# Substitutions in a nanobody against a Solirubrobacter STAS domain-containing protein

The target, a STAS domain-containing protein from Solirubrobacter (possibly one domain of it): MIDHRHTSVGKSAVVTLYEPGGSLYRPRIVSFDAQLAILRIEGDEDRTTSGRRRRPFSAALTATRDVIVDLSGLTFADPSLMIDLACLAQRLRARGVTLWLAHPQPNIRTLIETVGLHRLPAVRIDGAKPAFT

The starting nanobody: QVQLQESGGGLVQPGGSLRLSCAASGSTFSIIGMGWYRQAPGKQREQVATISRFGNTNYADSVKGRFTISRDNAKNTVYLQMNSLKPEDTAVYYCNADYYRGGKFYTDSWGQGTQVTVSS

The two are predicted to dock like this:
Amino acid sequence: MIDHRHTSVGKSAVVTLYEPGGSLYRPRIVSFDAQLAILRIEGDEDRTTSGRRRRPFSAALTATRDVIVDLSGLTFADPSLMIDLACLAQRLRARGVTLWLAHPQPNIRTLIETVGLHRLPAVRIDGAKPAFT
Amino acid sequence: QVQLQESGGGLVQPGGSLRLSCAASGSTFSIIGMGWYRQAPGKQREQVATISRFGNTNYADSVKGRFTISRDNAKNTVYLQMNSLKPEDTAVYYCNADYYRGGKFYTDSWGQGTQVTVSS
Repeated sequence: MIDHRHTSVGKSAVVTLYEPGGSLYRPRIVSFDAQLAILRIEGDEDRTTSGRRRRPFSAALTATRDVIVDLSGLTFADPSLMIDLACLAQRLRARGVTLWLAHPQPNIRTLIETVGLHRLPAVRIDGAKPAFT
Repeated sequence: QVQLQESGGGLVQPGGSLRLSCAASGSTFSIIGMGWYRQAPGKQREQVATISRFGNTNYADSVKGRFTISRDNAKNTVYLQMNSLKPEDTAVYYCNADYYRGGKFYTDSWGQGTQVTVSS
């Protein structure tokens, strides 16, 4: 039984589906560091979070050096993120800028490889490293 | 070019501890991430632990709860604290770094490796 010090709503389990607590909450970050050209993506990303990508991805379009997509904190993604990264890479390609996919966790690496994002002309992945399985 | 120097390997009994260090050096570069990989004889090299410049860490399932990766940003050094060591942790441990230099990103910088042997 959950600690009743939370003002449990007057209904049974239906109104207690989510508590704002640590175990169900994971911080989400999408940001671009223009000095280092690092696009940082952390937490869970899907179609419902795509609005948070707009500003950082627009900022990344101004890069004049290779863009690093730091995926080390990305725990879940659906294809909507892959599409946005592909779009970003295609737009950067016109200026000779490469998008590097760095440190994906195994589930994210599988998604990248399944959709073929790593095969795009302006996309590289940390392929010199052994894949973690 | 960035050079990686590992240290801290050795022979230890099961249940013991070791602390590996890896220092990155060279002319003008920016570290994006660092990590530890290991290879036992006759096996493929596998990822052990990684840490990003923002402090995000990832671990192989086989080492979670026993190994801790950390870094000293000022020294471009990464550490691997290995506790509760088991015979299956016996391997050569390699350091790897992802870095920027001259507007290019590099992922192929490896150290020479340090032997860890867990044996009674």

The site spanned strand residues of the target, including Ile38, Arg40, Glu42, Ile68, Asp70 and Trp100, and loop residues such as Leu36, Arg65, Asp66, Ser72, His103 and Lys129. It thus offered both hydrophobic surface and polar partners. The starting binder met it mainly through its CDR2 and CDR3 loops, with further contacts from CDR1 and the framework.

Numbering is sequential along each chain and follows no antibody scheme. All structures and binding changes here were predicted by computation, not observed in experiments. Each candidate was made from, and compared with, the incumbent, meaning the best design so far.

## Candidate 1: Phe105Ile

Phe105Ile came out as a predicted loss in affinity. In the binder's CDR3, Phe105 had rested against target Ile68 and Trp100; with isoleucine, the binder could not be placed reliably. Isoleucine is also hydrophobic, so the missing ingredient may have been the broad, flat ring.

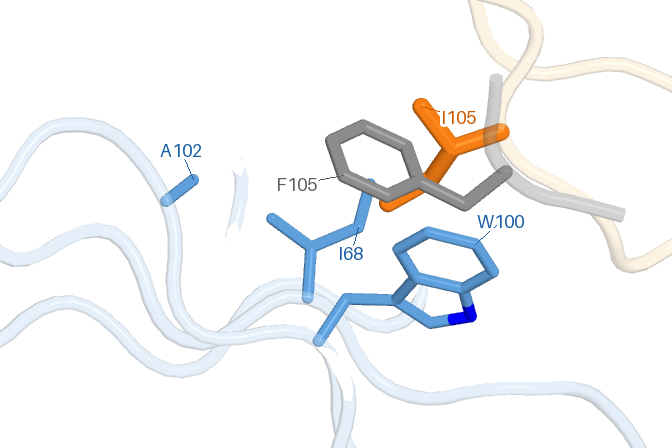
Phe105Ile beside target Ile68, Trp100 and Ala102, with the old side chain gray, the new one orange and target residues blue. These views use one predicted model apiece and draw its polar contacts as dashes; the description keeps to bonds found in a majority of the models.

## Candidate 2: Asn56Ser

Introducing Asn56Ser lowered the predicted affinity. Asn56, in CDR2, had hydrogen-bonded to target Glu42 and lain against Ser72 and Gly73. The variant had no dependable binding geometry, but serine is shorter and plausibly could not reach the glutamate.

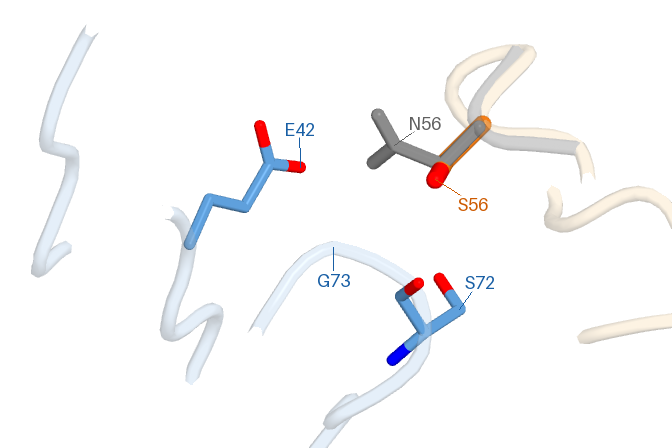
Asn56Ser, overlaid on the earlier pose, with target Glu42, Ser72 and Gly73.

## Candidate 3: Asn56His

Against Asn56His, the incumbent was expected to remain the better binder. Histidine can donate a hydrogen bond, yet no clear arrangement emerged to replace asparagine's bond to target Glu42. With both a smaller and a larger polar residue disfavored, this CDR2 position appeared to need asparagine's particular shape.

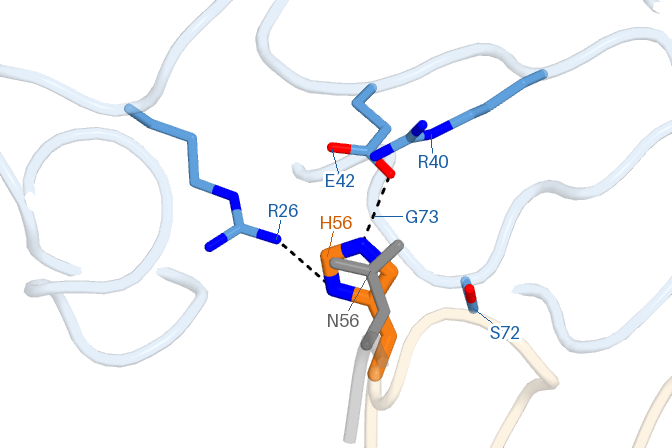
Asn56His among target Arg40, Glu42, Ser72 and Gly73.

## Candidate 4: Thr50His/Phe105Val

The computed verdict on Thr50His/Phe105Val was a loss in binding. Thr50 in CDR2 had only grazed target His103, whereas binder Phe105 had covered target Ile68 and Trp100. The new contacts were uncertain. Losing the ring again was a plausible cause, although the bulkier histidine could also have contributed.

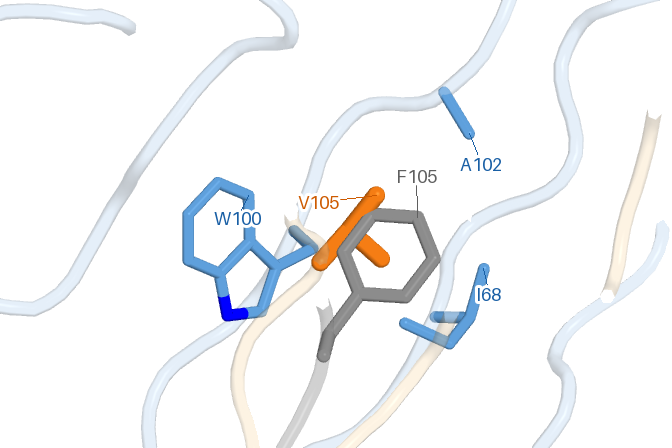
Phe105Val, overlaid on the earlier pose, with target Ile68, Trp100 and Ala102.

## Candidate 5: Asp98Thr

Asp98Thr read as a drop in modelled affinity. Asp98 in CDR3 had touched and hydrogen-bonded to target His103 while forming a salt bridge with Lys129. The variant's placement was unresolved, but neutral threonine cannot form that bridge and probably suited these partners less well. The starting design remained the incumbent.

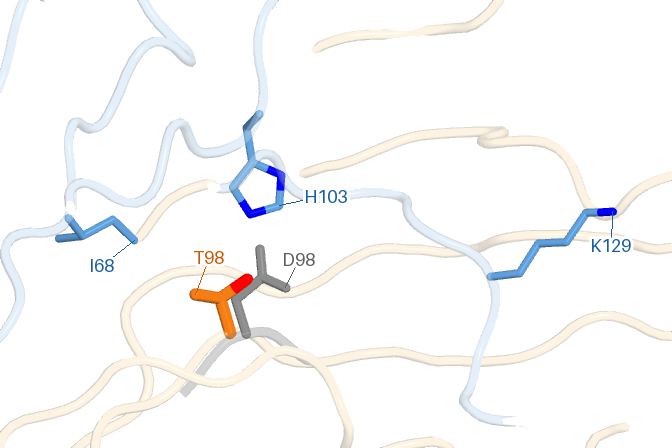
Asp98Thr with target Ile68, His103 and Lys129.

## Candidate 6: Gly103Ala/Phe105Tyr

Introducing Gly103Ala/Phe105Tyr into CDR3 raised the predicted affinity. Gly103 had hardly reached target Arg65 and Asp66; alanine leaned on Arg65 and made a backbone-to-backbone hydrogen bond with Asp66. Binder Tyr105 kept the ring against target Ile68 and Trp100 and added a backbone hydrogen bond to Asp66. Nearby, binder Tyr100 gained a hydrogen bond to the backbone of target Leu36, and the backbone of binder Gly102 gained one to target Arg65.

Alanine is less flexible than glycine and may have steadied the loop while tyrosine preserved aromatic packing. Neither substitution was tested alone, so neither can take the credit. Both were carried forward.

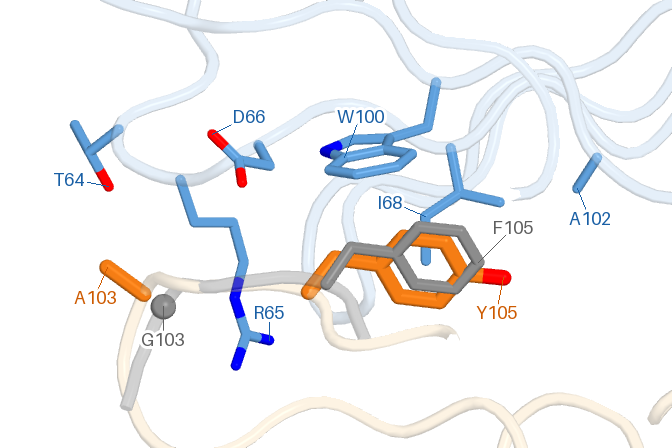
Gly103Ala/Phe105Tyr with target Arg65, Asp66, Ile68 and Trp100.

## Candidate 7: Asn58Glu

Compared with Asn58Glu, the incumbent was predicted to be by far the better binder. Asn58 in CDR2 had sat against target Phe132, and the variant found no convincing fit. Shielding a charge from water beside an aromatic ring can be costly, though that contact alone hardly explains so large a loss.

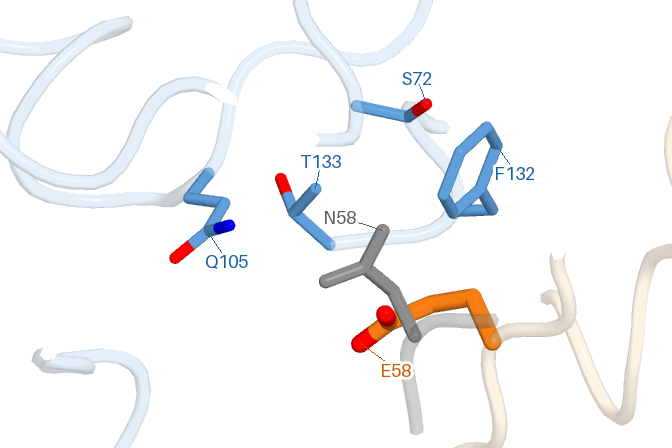
Asn58Glu with target Ser72, Gln105, Phe132 and Thr133.

## Candidate 8: Thr107Pro

The binding prediction for Thr107Pro was a gain. In the incumbent's CDR3, Thr107 had contacted target Trp100. Proline kept that contact, reached Asp126 and made a backbone hydrogen bond to Lys129, while binder Asp108 also settled against that lysine. Proline's ring offers nonpolar surface and restricts the backbone, which may have held this stretch in a suitable shape. The substitution joined the incumbent.

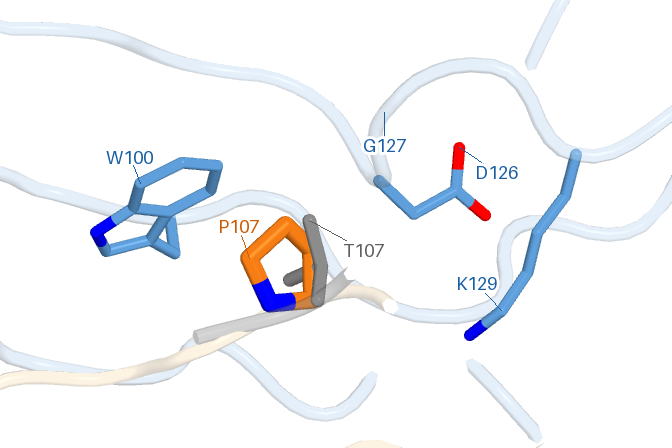
Thr107Pro with target Trp100, Asp126, Gly127 and Lys129.

## Candidate 9: Asp98Lys/Tyr100Trp

Asp98Lys/Tyr100Trp came out as a large predicted loss in affinity. In CDR3, Asp98 had bonded to target His103. Binder Tyr100 had hydrogen-bonded to the target backbone at Leu36, Ala37 and Asp66, and pressed against Leu36, Arg65, Asp66 and Ile68. No trustworthy complex emerged for the variant. A positive charge near target Lys129, crowding by tryptophan, or both could have been responsible.

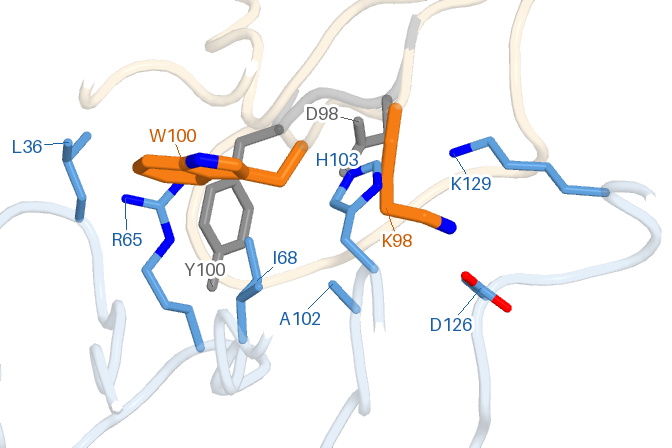
Asp98Lys/Tyr100Trp, overlaid on the earlier pose, with target Leu36, Arg65, Ile68, His103 and Lys129.

## Candidate 10: Phe54Arg

Introducing Phe54Arg sharply lowered the modelled affinity. Phe54 in CDR2 had lain across target Ile38, Arg40 and Asp70; arginine instead formed a salt bridge with target Asp33. Binder Lys104 gained a salt bridge with target Asp66, but hydrogen bonds from binder Asp98 to target His103 and from binder Tyr100 to target Ala37 disappeared. The new charge pairs apparently could not make up for the lost packing and bonds.

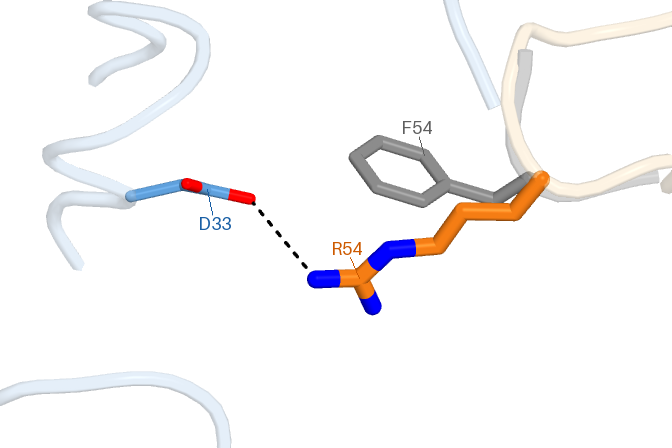
Phe54Arg with target Asp33, the old binder overlaid on the new pose.

## Candidate 11: Asn56His/Asp98Leu

Against Asn56His/Asp98Leu, the incumbent was expected to bind far better. The pair removed the CDR2 side chain bonded to target Glu42 and the CDR3 side chain bonded to target His103, leaving the binder's position in doubt. Asn56His had already been unfavorable alone, and leucine, whose side chain cannot hydrogen-bond, may have added to the cost.

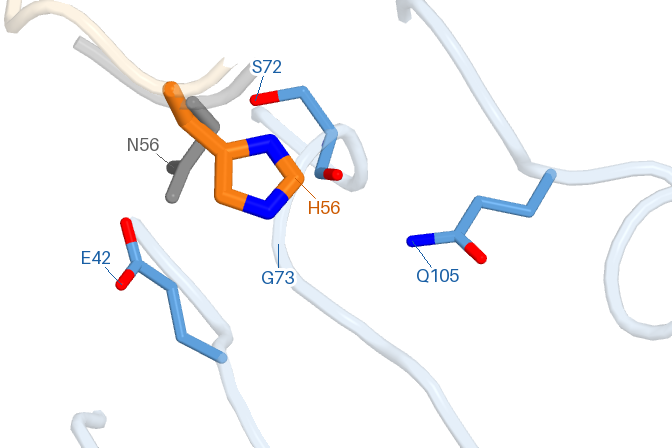
Asn56His, overlaid on the earlier pose, with target Glu42, Ser72, Gly73 and Gln105.

## Candidate 12: Ile32Leu

The computed verdict on Ile32Leu was a loss in binding. Ile32 in CDR1 had nestled against target Ile38 and Ile68, which leucine only brushed. These side chains are equal in size but branch at different carbons, suggesting that this hydrophobic patch was sensitive to shape.

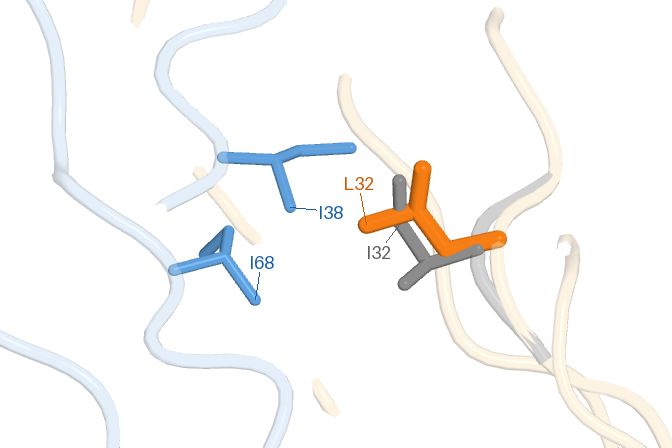
Ile32Leu with target Ile38 and Ile68.

## Candidate 13: Ala103Tyr

Ala103Tyr made no real difference to predicted affinity. Tyrosine at this CDR3 position still lay against target Arg65, but the backbone hydrogen bonds from binder positions 103 and 105 to target Asp66 were lost. Meanwhile, framework Trp110 gained contact with target Pro130. The changes may have cancelled out, and the incumbent kept alanine.

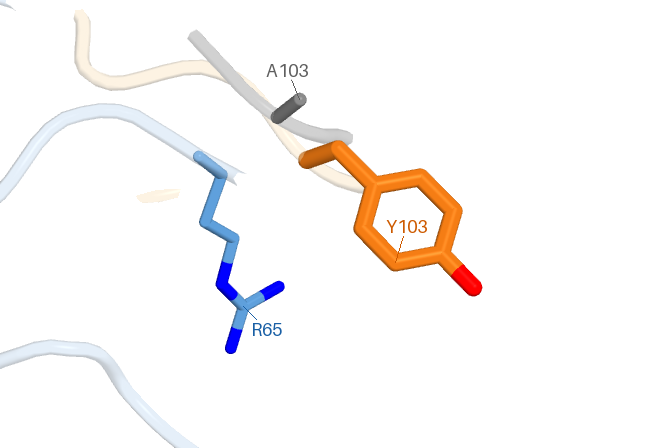
Ala103Tyr beside target Arg65.

## Candidate 14: Phe54Val

Introducing Phe54Val greatly reduced the predicted affinity. Where the CDR2 phenylalanine had spanned target Ile38, Arg40 and Asp70, valine made no lasting contact, and binder Tyr100 lost its bond to the backbone of target Ala37. Together with the arginine result, this suggested a need for a large, flat, nonpolar side chain.

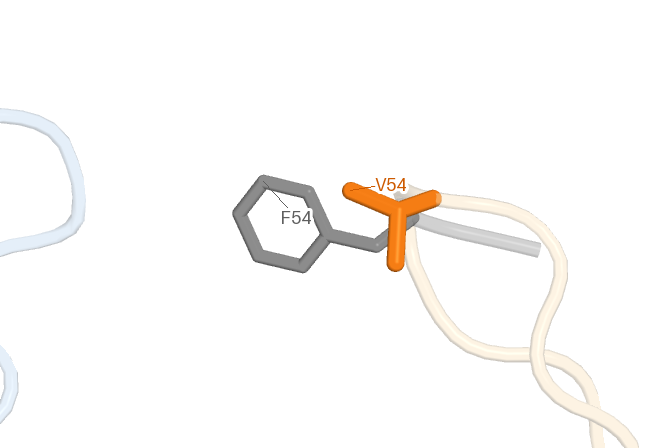
Phe54Val, with the old binder overlaid on the new pose.

## Candidate 15: Tyr105Leu

Compared with Tyr105Leu, the incumbent was modelled as much the stronger binder. Tyr105 in CDR3 had combined packing against target Ile68 and Trp100 with a backbone bond to Asp66. Leucine gave no well-defined complex, echoing isoleucine and strengthening the inference that an aromatic ring mattered here.

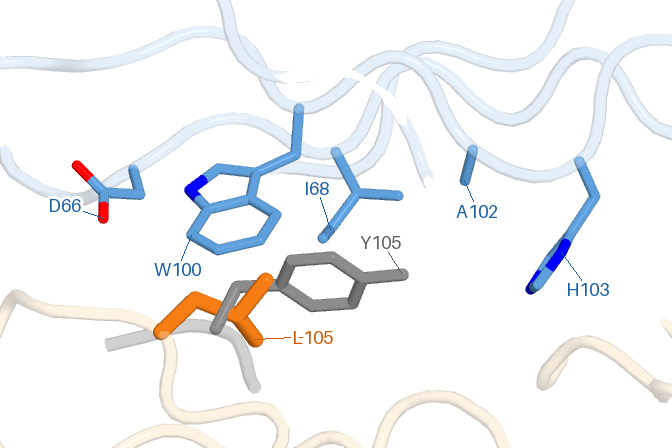
Tyr105Leu with target Asp66, Ile68, Trp100 and Ala102.

## Candidate 16: Ala103Glu/Tyr105Arg

The binding prediction for Ala103Glu/Tyr105Arg was a large loss. The original CDR3 residues had contacted target Arg65 and Asp66, so the new charges might look complementary, yet the variant could not be positioned with any certainty. The bonds to Asp66 had come from the binder's backbone, while the tyrosine ring faced target Ile68 and Trp100. Arginine probably suited that surface poorly, although glutamate's share was not isolated.

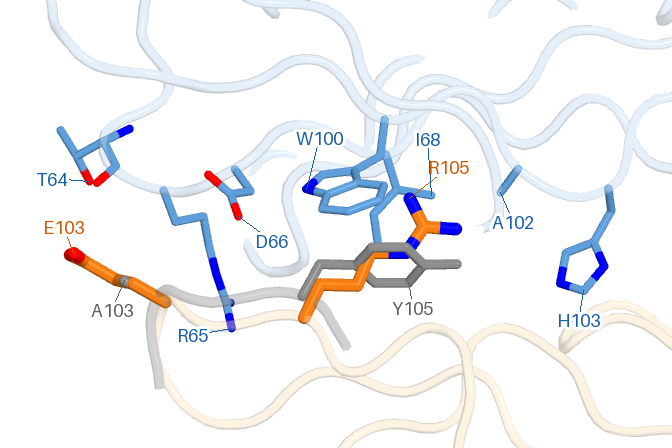
Ala103Glu/Tyr105Arg, overlaid on the earlier pose, with target Arg65, Asp66, Ile68 and Trp100.

## Candidate 17: Tyr100Ala

Tyr100Ala came out as a large predicted gain in affinity and was kept. The CDR3 tyrosine had packed broadly and hydrogen-bonded to the target backbone at Leu36, Ala37 and Asp66. Alanine merely skimmed target Leu36, Arg65 and Ile68, while binder Ser52 in CDR2 regained a hydrogen bond to target Ser72.

These contacts do not explain the size of the gain. Perhaps the bulky ring had kept the rest of the binder from seating well, an inference also compatible with the loss for the pair containing Tyr100Trp. A residue with many contacts is not necessarily helping.

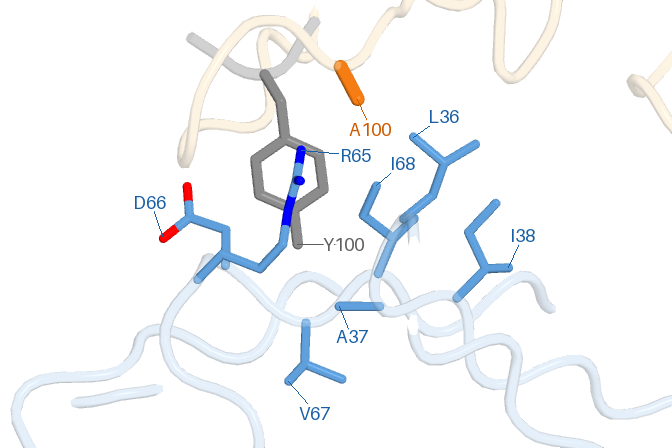
Tyr100Ala with target Leu36, Ala37, Arg65, Asp66 and Ile68.

## The resulting design: Tyr100Ala/Gly103Ala/Phe105Tyr/Thr107Pro

The best design overall carried these four substitutions, all in CDR3. It was predicted to bind far better than the start, and its interface was modelled with confidence.

Its sequence: QVQLQESGGGLVQPGGSLRLSCAASGSTFSIIGMGWYRQAPGKQREQVATISRFGNTNYADSVKGRFTISRDNAKNTVYLQMNSLKPEDTAVYYCNADYARGAKYYPDSWGQGTQVTVSS

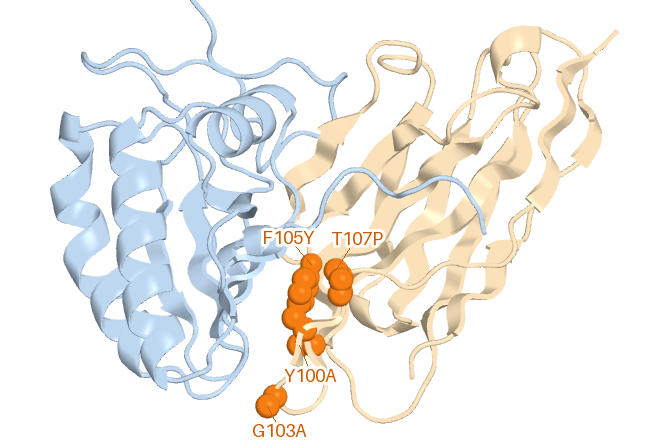
The whole final complex, with the target pale blue, the binder pale orange and side chains that differ from the start as orange spheres.

## What this target wants from a binder

The predictions favored well-shaped nonpolar side chains over target Ile38, Ile68 and Trp100: isoleucine at binder position 32, phenylalanine at 54 and an aromatic ring at 105. Around these, they favored specific polar pairings, with binder Asn56 facing target Glu42, binder Asp98 facing target His103, and asparagine rather than glutamate at binder position 58.

Elsewhere in CDR3, they favored a small side chain at 100 and proline at 107. Alanine at 103, alongside Tyr105, accompanied backbone bonding to target Arg65 and Asp66, although position 103 also tolerated tyrosine.

The changes to avoid, by these predictions, were replacing the rings at binder positions 54 and 105 with aliphatic or charged side chains, shifting the branch at 32, resizing Asn56, removing the acid at 98 and restoring bulk at 100.